Interviewer: What surface does the binder cover?

Designer: An exposed loop and its neighbouring helices on a MIP18 family-like domain-containing protein from Campylobacterota. All structures and outcomes here are model predictions, untested by experiment.

Interviewer: The target sequence is: MNLEEKEIEVDNDGIEDIEDHEKKYGKPEEIKKEIIKYLKTIYDPEIPVNIYDLGLIYDLKLKRRPDGYEAIITMTLTSVVCPVGESIVEMVKNIANKIDGLAEVTVNLTFDPPWDRSKMSDEAKLVLGMM

The starting 78-residue minibinder is: SELERVKELLKERNRGHRQYKALLKASKKQKRQMERMGLQGTEGYRRVKARVARVKRQVKMFERQIRQLEERKAELEQ

Predicted complex (target, then binder):
Amino acid sequence: MNLEEKEIEVDNDGIEDIEDHEKKYGKPEEIKKEIIKYLKTIYDPEIPVNIYDLGLIYDLKLKRRPDGYEAIITMTLTSVVCPVGESIVEMVKNIANKIDGLAEVTVNLTFDPPWDRSKMSDEAKLVLGMM
Amino acid sequence: SELERVKELLKERNRGHRQYKALLKASKKQKRQMERMGLQGTEGYRRVKARVARVKRQVKMFERQIRQLEERKAELEQ
Repeated sequence: MNLEEKEIEVDNDGIEDIEDHEKKYGKPEEIKKEIIKYLKTIYDPEIPVNIYDLGLIYDLKLKRRPDGYEAIITMTLTSVVCPVGESIVEMVKNIANKIDGLAEVTVNLTFDPPWDRSKMSDEAKLVLGMM
Repeated sequence: SELERVKELLKERNRGHRQYKALLKASKKQKRQMERMGLQGTEGYRRVKARVARVKRQVKMFERQIRQLEERKAELEQ
């Protein structure tokens, strides 16, 4: 599924004045676009493609908080034994420091389903010579 | 437009290239450090050595792709 085209799921978590929250911290779709922009700057250390186009991001949800948004990112790695996997997860978490309105990024690391090459975007497949 | 797509791909490839050059530098540094510690016979050293060789090939792949995209960009700007 293409996360860029999917309407972002937002948990309001008891925040009642949605319009005020969005005036302070931005609209959910704007936050989603910024998150994806930064995910495209993080590269896998084994396959020379950014982690978004590689298909490592399985889900992206937002949760409203009094101090902005929490992003909940479900993601994987290209293998269970990736020796730099902790560094990639930390770079994803640090996206919170780059986006006004984003208070925290929580990463749910999963290997189910396991990643494979079919999850890459058409652009990634093209640059790797697979199309 | 095709020109705009090529420009965007160039930005993406250059970013990846910079990151892979940094990875190569760090990997070479780790390899040299293990050599100074006398660890050349270890499985860890064999893995670092293999990573250096792989990342060198990938840096060259980035450079080739960037050259190809720059050539295409120049064609489209004529």

Each step alters the parent sequence, meaning the best design so far. First, binder Q19, in helix 1, hydrogen-bonds to the backbone of target T41 and Y43. Is Q19->R predicted to gain or lose affinity?

Designer: It loses a great deal of predicted affinity, and no reliable bound pose emerges. Arginine is probably too long to reproduce the amide's bonds.

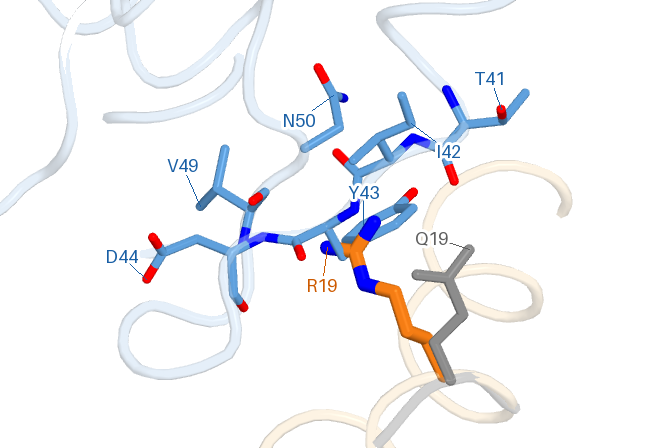
Q19->R overlaid on the parent's pose near target T41 and Y43, with the old side chain gray, the new one orange and target residues blue. The close-ups each come from a single predicted structure, whose polar contacts are dashed; the discussion ignores those that don't recur across predictions.

Interviewer: Binder Q58, in helix 2, bonds to the backbone of target E46. Does Q58->D hold on more tightly?

Designer: Seemingly not; its modelled grip stays similar, so the parent stands. Aspartate gives up the bond and rests against target P48, suggesting that bond is dispensable.

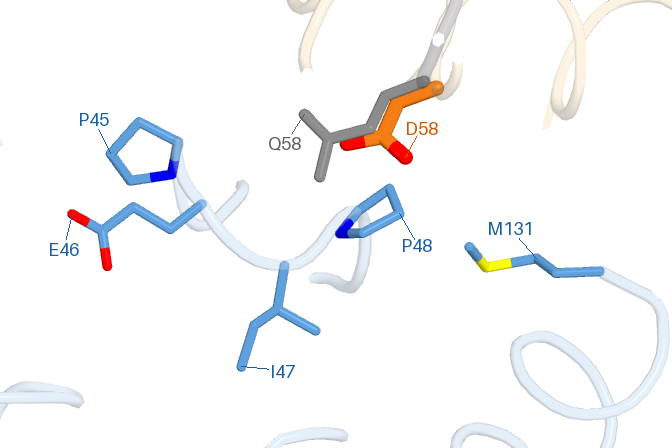
Q58->D beside target E46 and P48.

Interviewer: Binder E12 touches and hydrogen-bonds to target Y43, while binder R18 has no stable contact. Predict the outcome of E12->Q/R18->K on complex formation.

Designer: It is predicted to be disfavoured. The binder cannot be placed confidently, and neither substitution can be singled out.

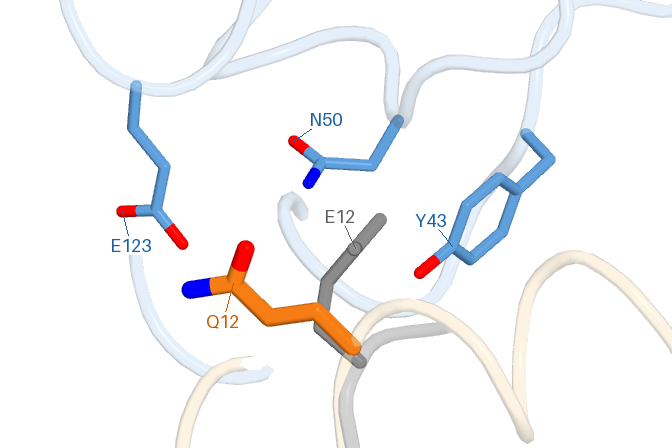
E12->Q overlaid on the parent's pose near target Y43, N50 and E123.

Interviewer: Binder R15 lies against target T41 and Y43. Is complex formation favoured or disfavoured by R15->S?

Designer: Strongly favoured in the prediction, making this the parent sequence. Serine touches T41 and hydrogen-bonds to its backbone. Binder E12 shifts its packing from target Y43 to K40, and binder R54 gains a bond to target E46's backbone, though two hydrogen bonds elsewhere disappear. A small side chain may let the helix settle better.

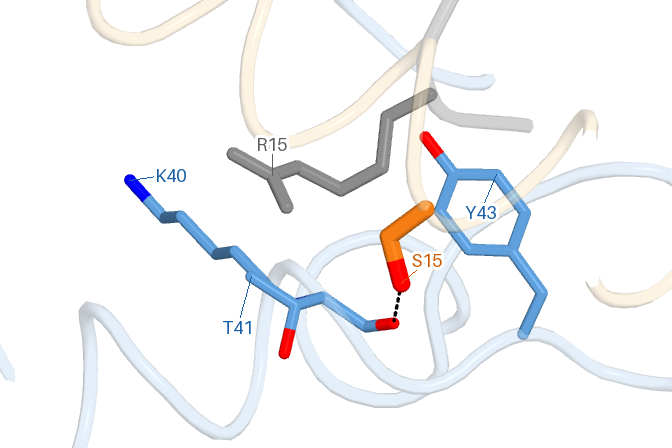
R15->S beside target K40, T41 and Y43.

Interviewer: Binder V59, in helix 2, makes no lasting target contact. Should V59->I be considered a gain-of-binding variant?

Designer: Yes, it is predicted to gain binding and is carried forward. Isoleucine makes no lasting contact either, so the interface doesn't explain this.

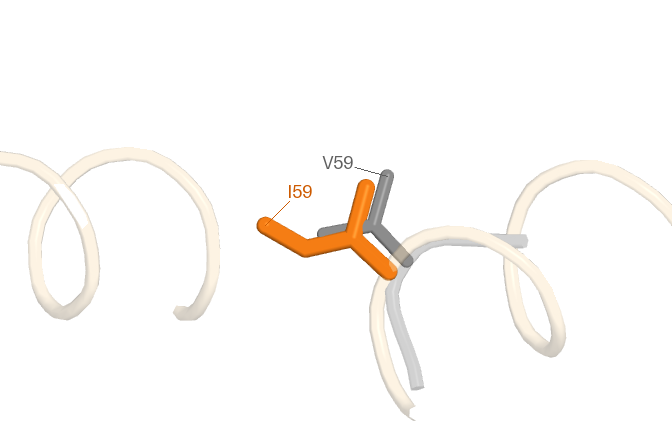
V59->I, with no target residue close enough to draw.

Interviewer: Binder R54 bonds to the backbone of target P45 and E46, and binder F62 sits against target Y43 and P48. Tell me whether R54->A/F62->M gains or loses affinity.

Designer: Computed affinity falls steeply, leaving no dependable pose. Alanine cannot supply those bonds and methionine lacks the ring; either loss could be responsible.

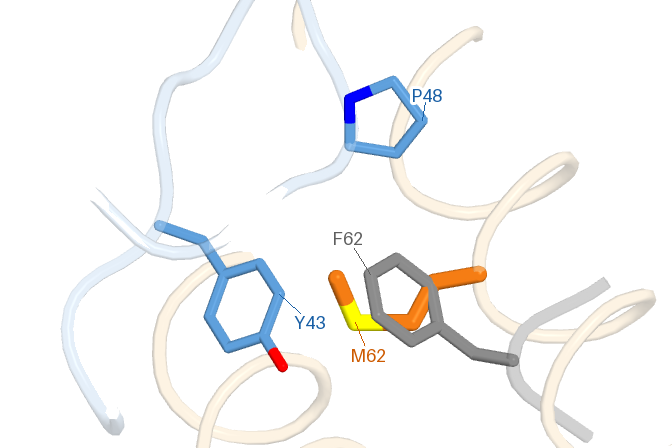
F62->M beside target Y43 and P48.

Interviewer: Does F62->P, replacing that same ring on its own, hold on more tightly?

Designer: Seemingly not; its predicted grip loosens greatly, with no convincing bound arrangement. Proline removes the aromatic surface and probably distorts helix 2 as well.

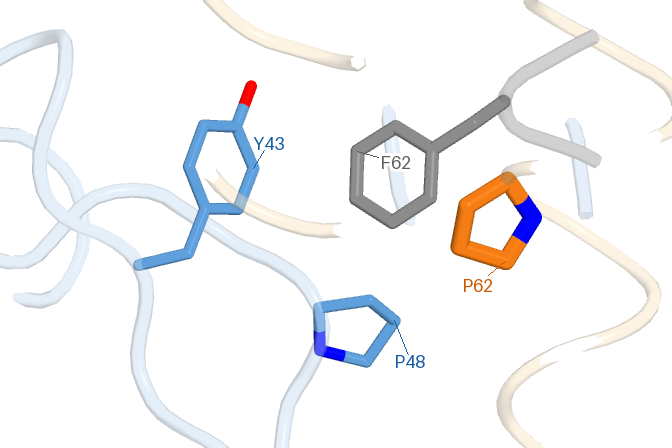
F62->P beside target Y43 and P48.

Interviewer: Binder E12 now touches target K40, makes a backbone hydrogen bond with Y43 and sits near the like-charged D53. What is your prediction for E12->I?

Designer: Complex formation is predicted to be strongly disfavoured. Isoleucine keeps the backbone bond and touches both K40 and Y43, so the contacts offer little explanation. This charged patch may suit a hydrophobic side chain poorly.

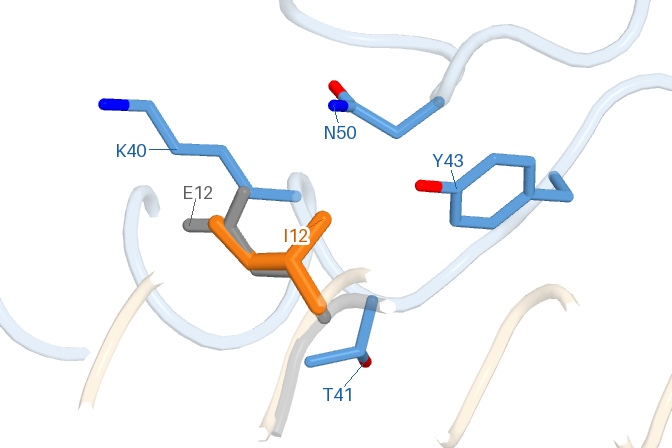
E12->I beside target K40 and Y43.

Interviewer: Binder K11 has no persistent contact, while binder Q58 bonds to target E46 and touches P48. Is complex formation favoured or disfavoured by K11->F/Q58->D?

Designer: Strongly favoured, as modelled, and both enter the parent sequence. Phenylalanine lies across target K37, Y38 and T41, while aspartate keeps only the P48 contact. Since Q58->D alone is neutral in an earlier parent, the gain probably comes from the ring covering that target helix.

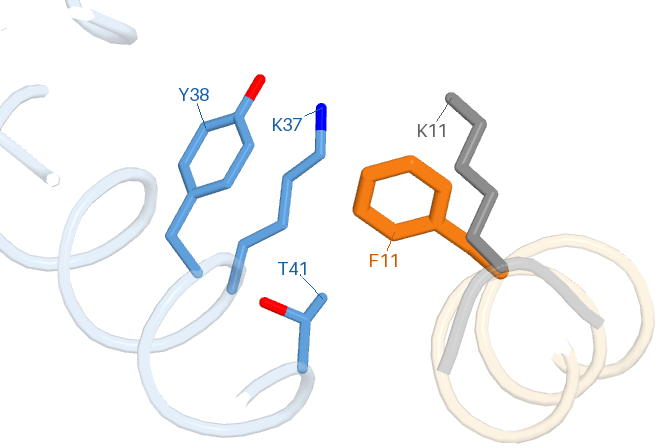
K11->F beside target K37, Y38 and T41.

Interviewer: F11->S/R54->K replaces that ring and the arginine bonding to target P45 and E46. Is it a gain-of-binding variant?

Designer: No, it is expected to lose binding. Serine loses the helix contacts, and lysine bonds only to E46's backbone, perhaps because it lacks arginine's broad spread of hydrogen-bond donors. Both substitutions may contribute.

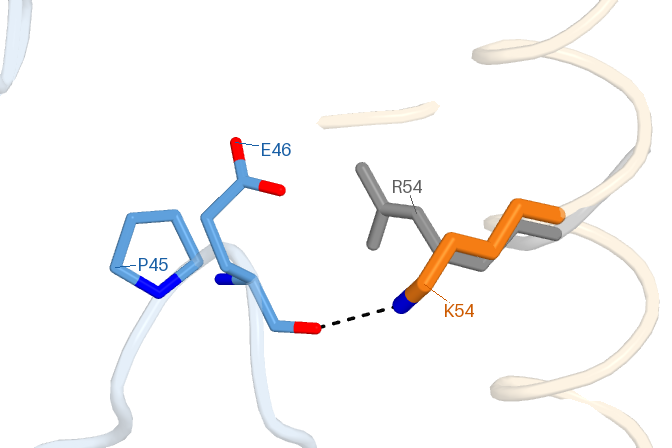
R54->K beside target P45 and E46.

Interviewer: Binder S15 bonds to target T41, and binder L23 rests on target P45. Does S15->K/L23->Y gain or lose affinity?

Designer: It loses predicted affinity heavily. Lysine touches T41 without the bond. Tyrosine keeps P45 and bonds to target Y43's backbone, but binder R54 loses its bond to E46. Extra bulk at either position may unseat the binder.

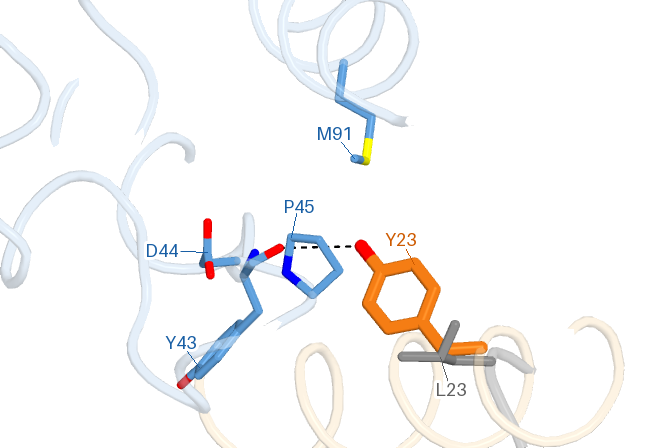
L23->Y beside target Y43, D44, P45 and M91.

Interviewer: Binder M61 touches target P48 and V127, next to binder F62 on Y43 and P48. Does M61->I/F62->Y hold on more tightly?

Designer: Seemingly not; the modelled grip is far looser. Tyrosine retains the ring's contacts, while isoleucine loses methionine's. Shorter reach is a plausible cause, but the added hydroxyl cannot be excluded.

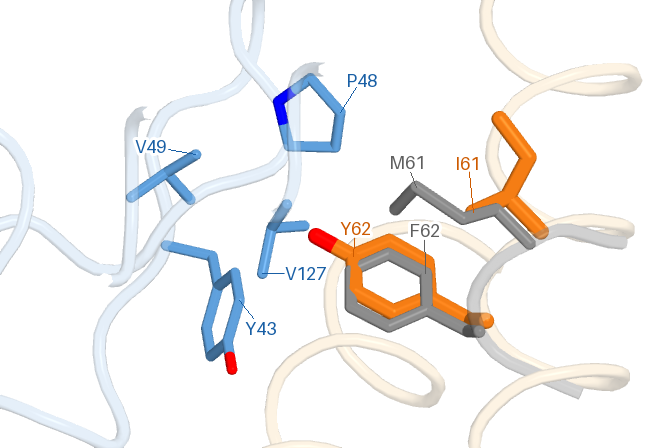
M61->I/F62->Y near target Y43, P48 and V127.

Interviewer: Binder F11 covers the target helix, and binder F62 the loop. Predict the outcome of F11->K/F62->W.

Designer: Complex formation is predicted to be strongly disfavoured. Lysine packs only against target T41 and brings positive charge near K37. Tryptophan still meets Y43 and P48. Lost packing and repulsion seem likely, though the larger ring could also cost something.

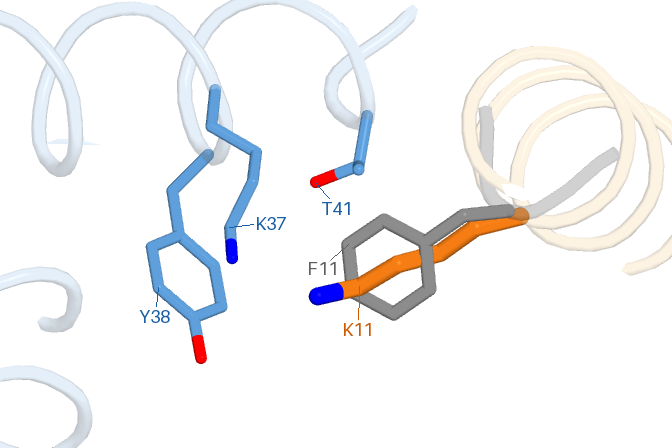
F11->K beside target K37, Y38 and T41.

Interviewer: Binder E12 still sits by target K40, Y43 and D53. Is complex formation favoured or disfavoured by E12->R?

Designer: Disfavoured in the prediction. Arginine keeps the backbone bond and forms a salt bridge with target E123, but places positive charge beside K40. Glutamate's negative charge may suit this spot better despite D53.

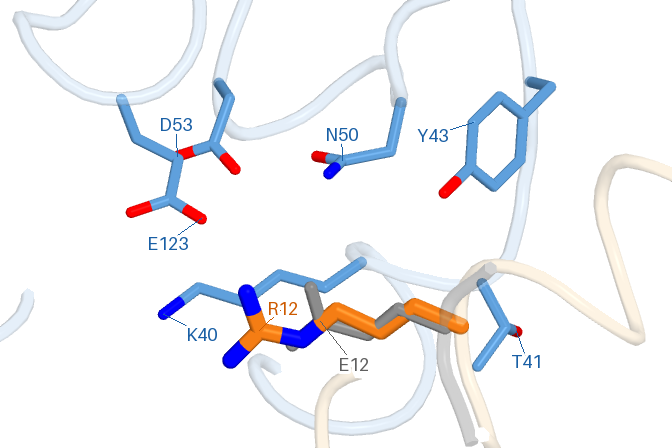
E12->R among target K40, Y43, D53 and E123.

Interviewer: Binder Q19 still bridges the backbone of target T41 and Y43. Should Q19->H count as a gain-of-binding variant?

Designer: No, it loses predicted binding. Histidine only grazes Y43; its rigid ring probably cannot match glutamine's bonding geometry.

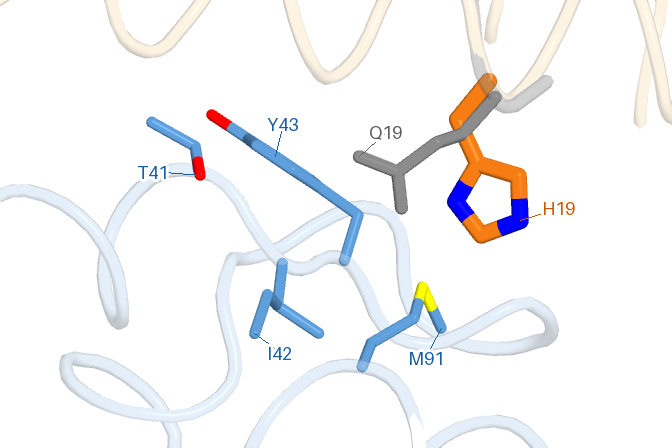
Q19->H beside target T41, I42 and Y43.

Interviewer: Binder R5 forms a salt bridge with target E123 but lies near the positive K40. Tell me whether R5->K gains or loses affinity.

Designer: Neither; predicted affinity is about unchanged, so arginine stays. Lysine makes no regular contact, and binder R13 also loses its bridge to E123. Those bridges may matter little, or reduced repulsion may compensate.

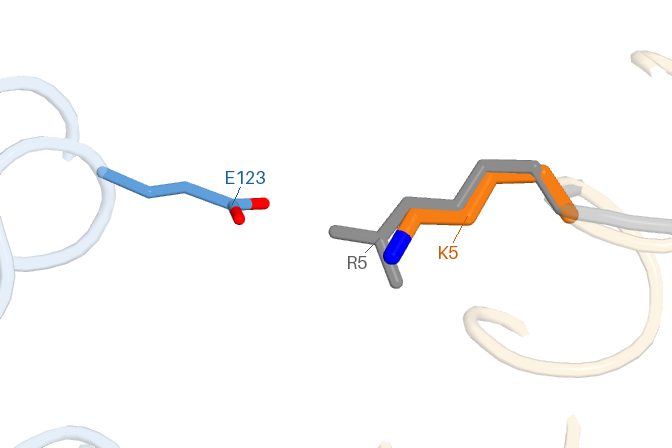
R5->K near target E123.

Interviewer: Binder D58 rests against target P48. Does D58->Y hold on more tightly?

Designer: Seemingly not; its computed grip stays similar, and aspartate remains. Tyrosine touches target E46 and P48 and bonds to E46's backbone, but binder Y20 and R54 lose their bonds to target P45. The changes may cancel.

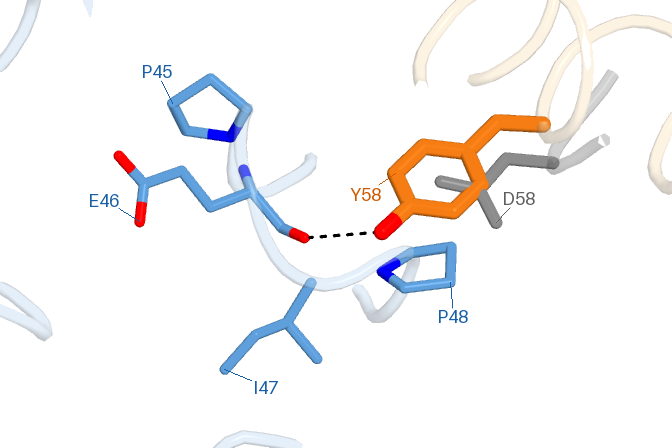
D58->Y beside target P45, E46 and P48.

Interviewer: Which design ranks best overall?

Designer: The one carrying K11->F/R15->S/Q58->D/V59->I, which is predicted to bind far better than the start and has a confidently modelled interface. Its sequence is: SELERVKELLFERNSGHRQYKALLKASKKQKRQMERMGLQGTEGYRRVKARVARVKRDIKMFERQIRQLEERKAELEQ

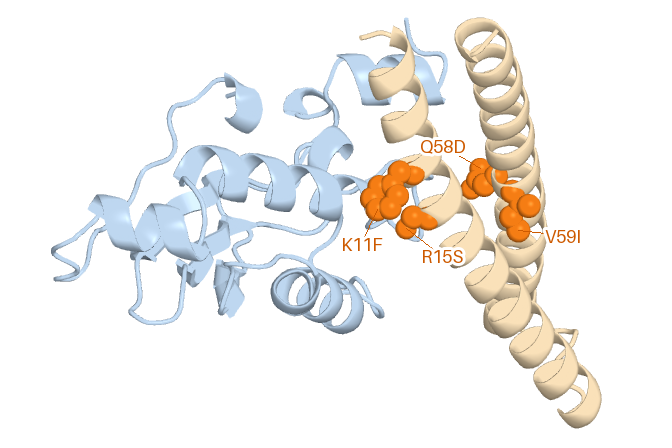
The final complex, with the target pale blue, the binder pale orange and side chains that differ from the start as orange spheres.

Interviewer: What does this target want from a binder?

Designer: The predictions favour hydrogen bonds to its exposed backbone from T41 to I47, flanked by hydrophobic packing. On the binder, that means a small serine at 15, glutamine at 19 and probably arginine at 54. Y20 also bonds to that backbone, though no variant probes it.

For packing, they favour phenylalanine at 11 against the target helix and at 62 against target Y43 and P48, probably supported by binder L23 and M61. Glutamate is preferred at 12 and isoleucine at 59, while 58 tolerates varied side chains and 5 accepts lysine.

They argue against arginine or histidine at 19, long positive side chains at 15, isoleucine or arginine at 12, and proline at 62. Other replacements for either phenylalanine also look risky, although that evidence comes from paired substitutions.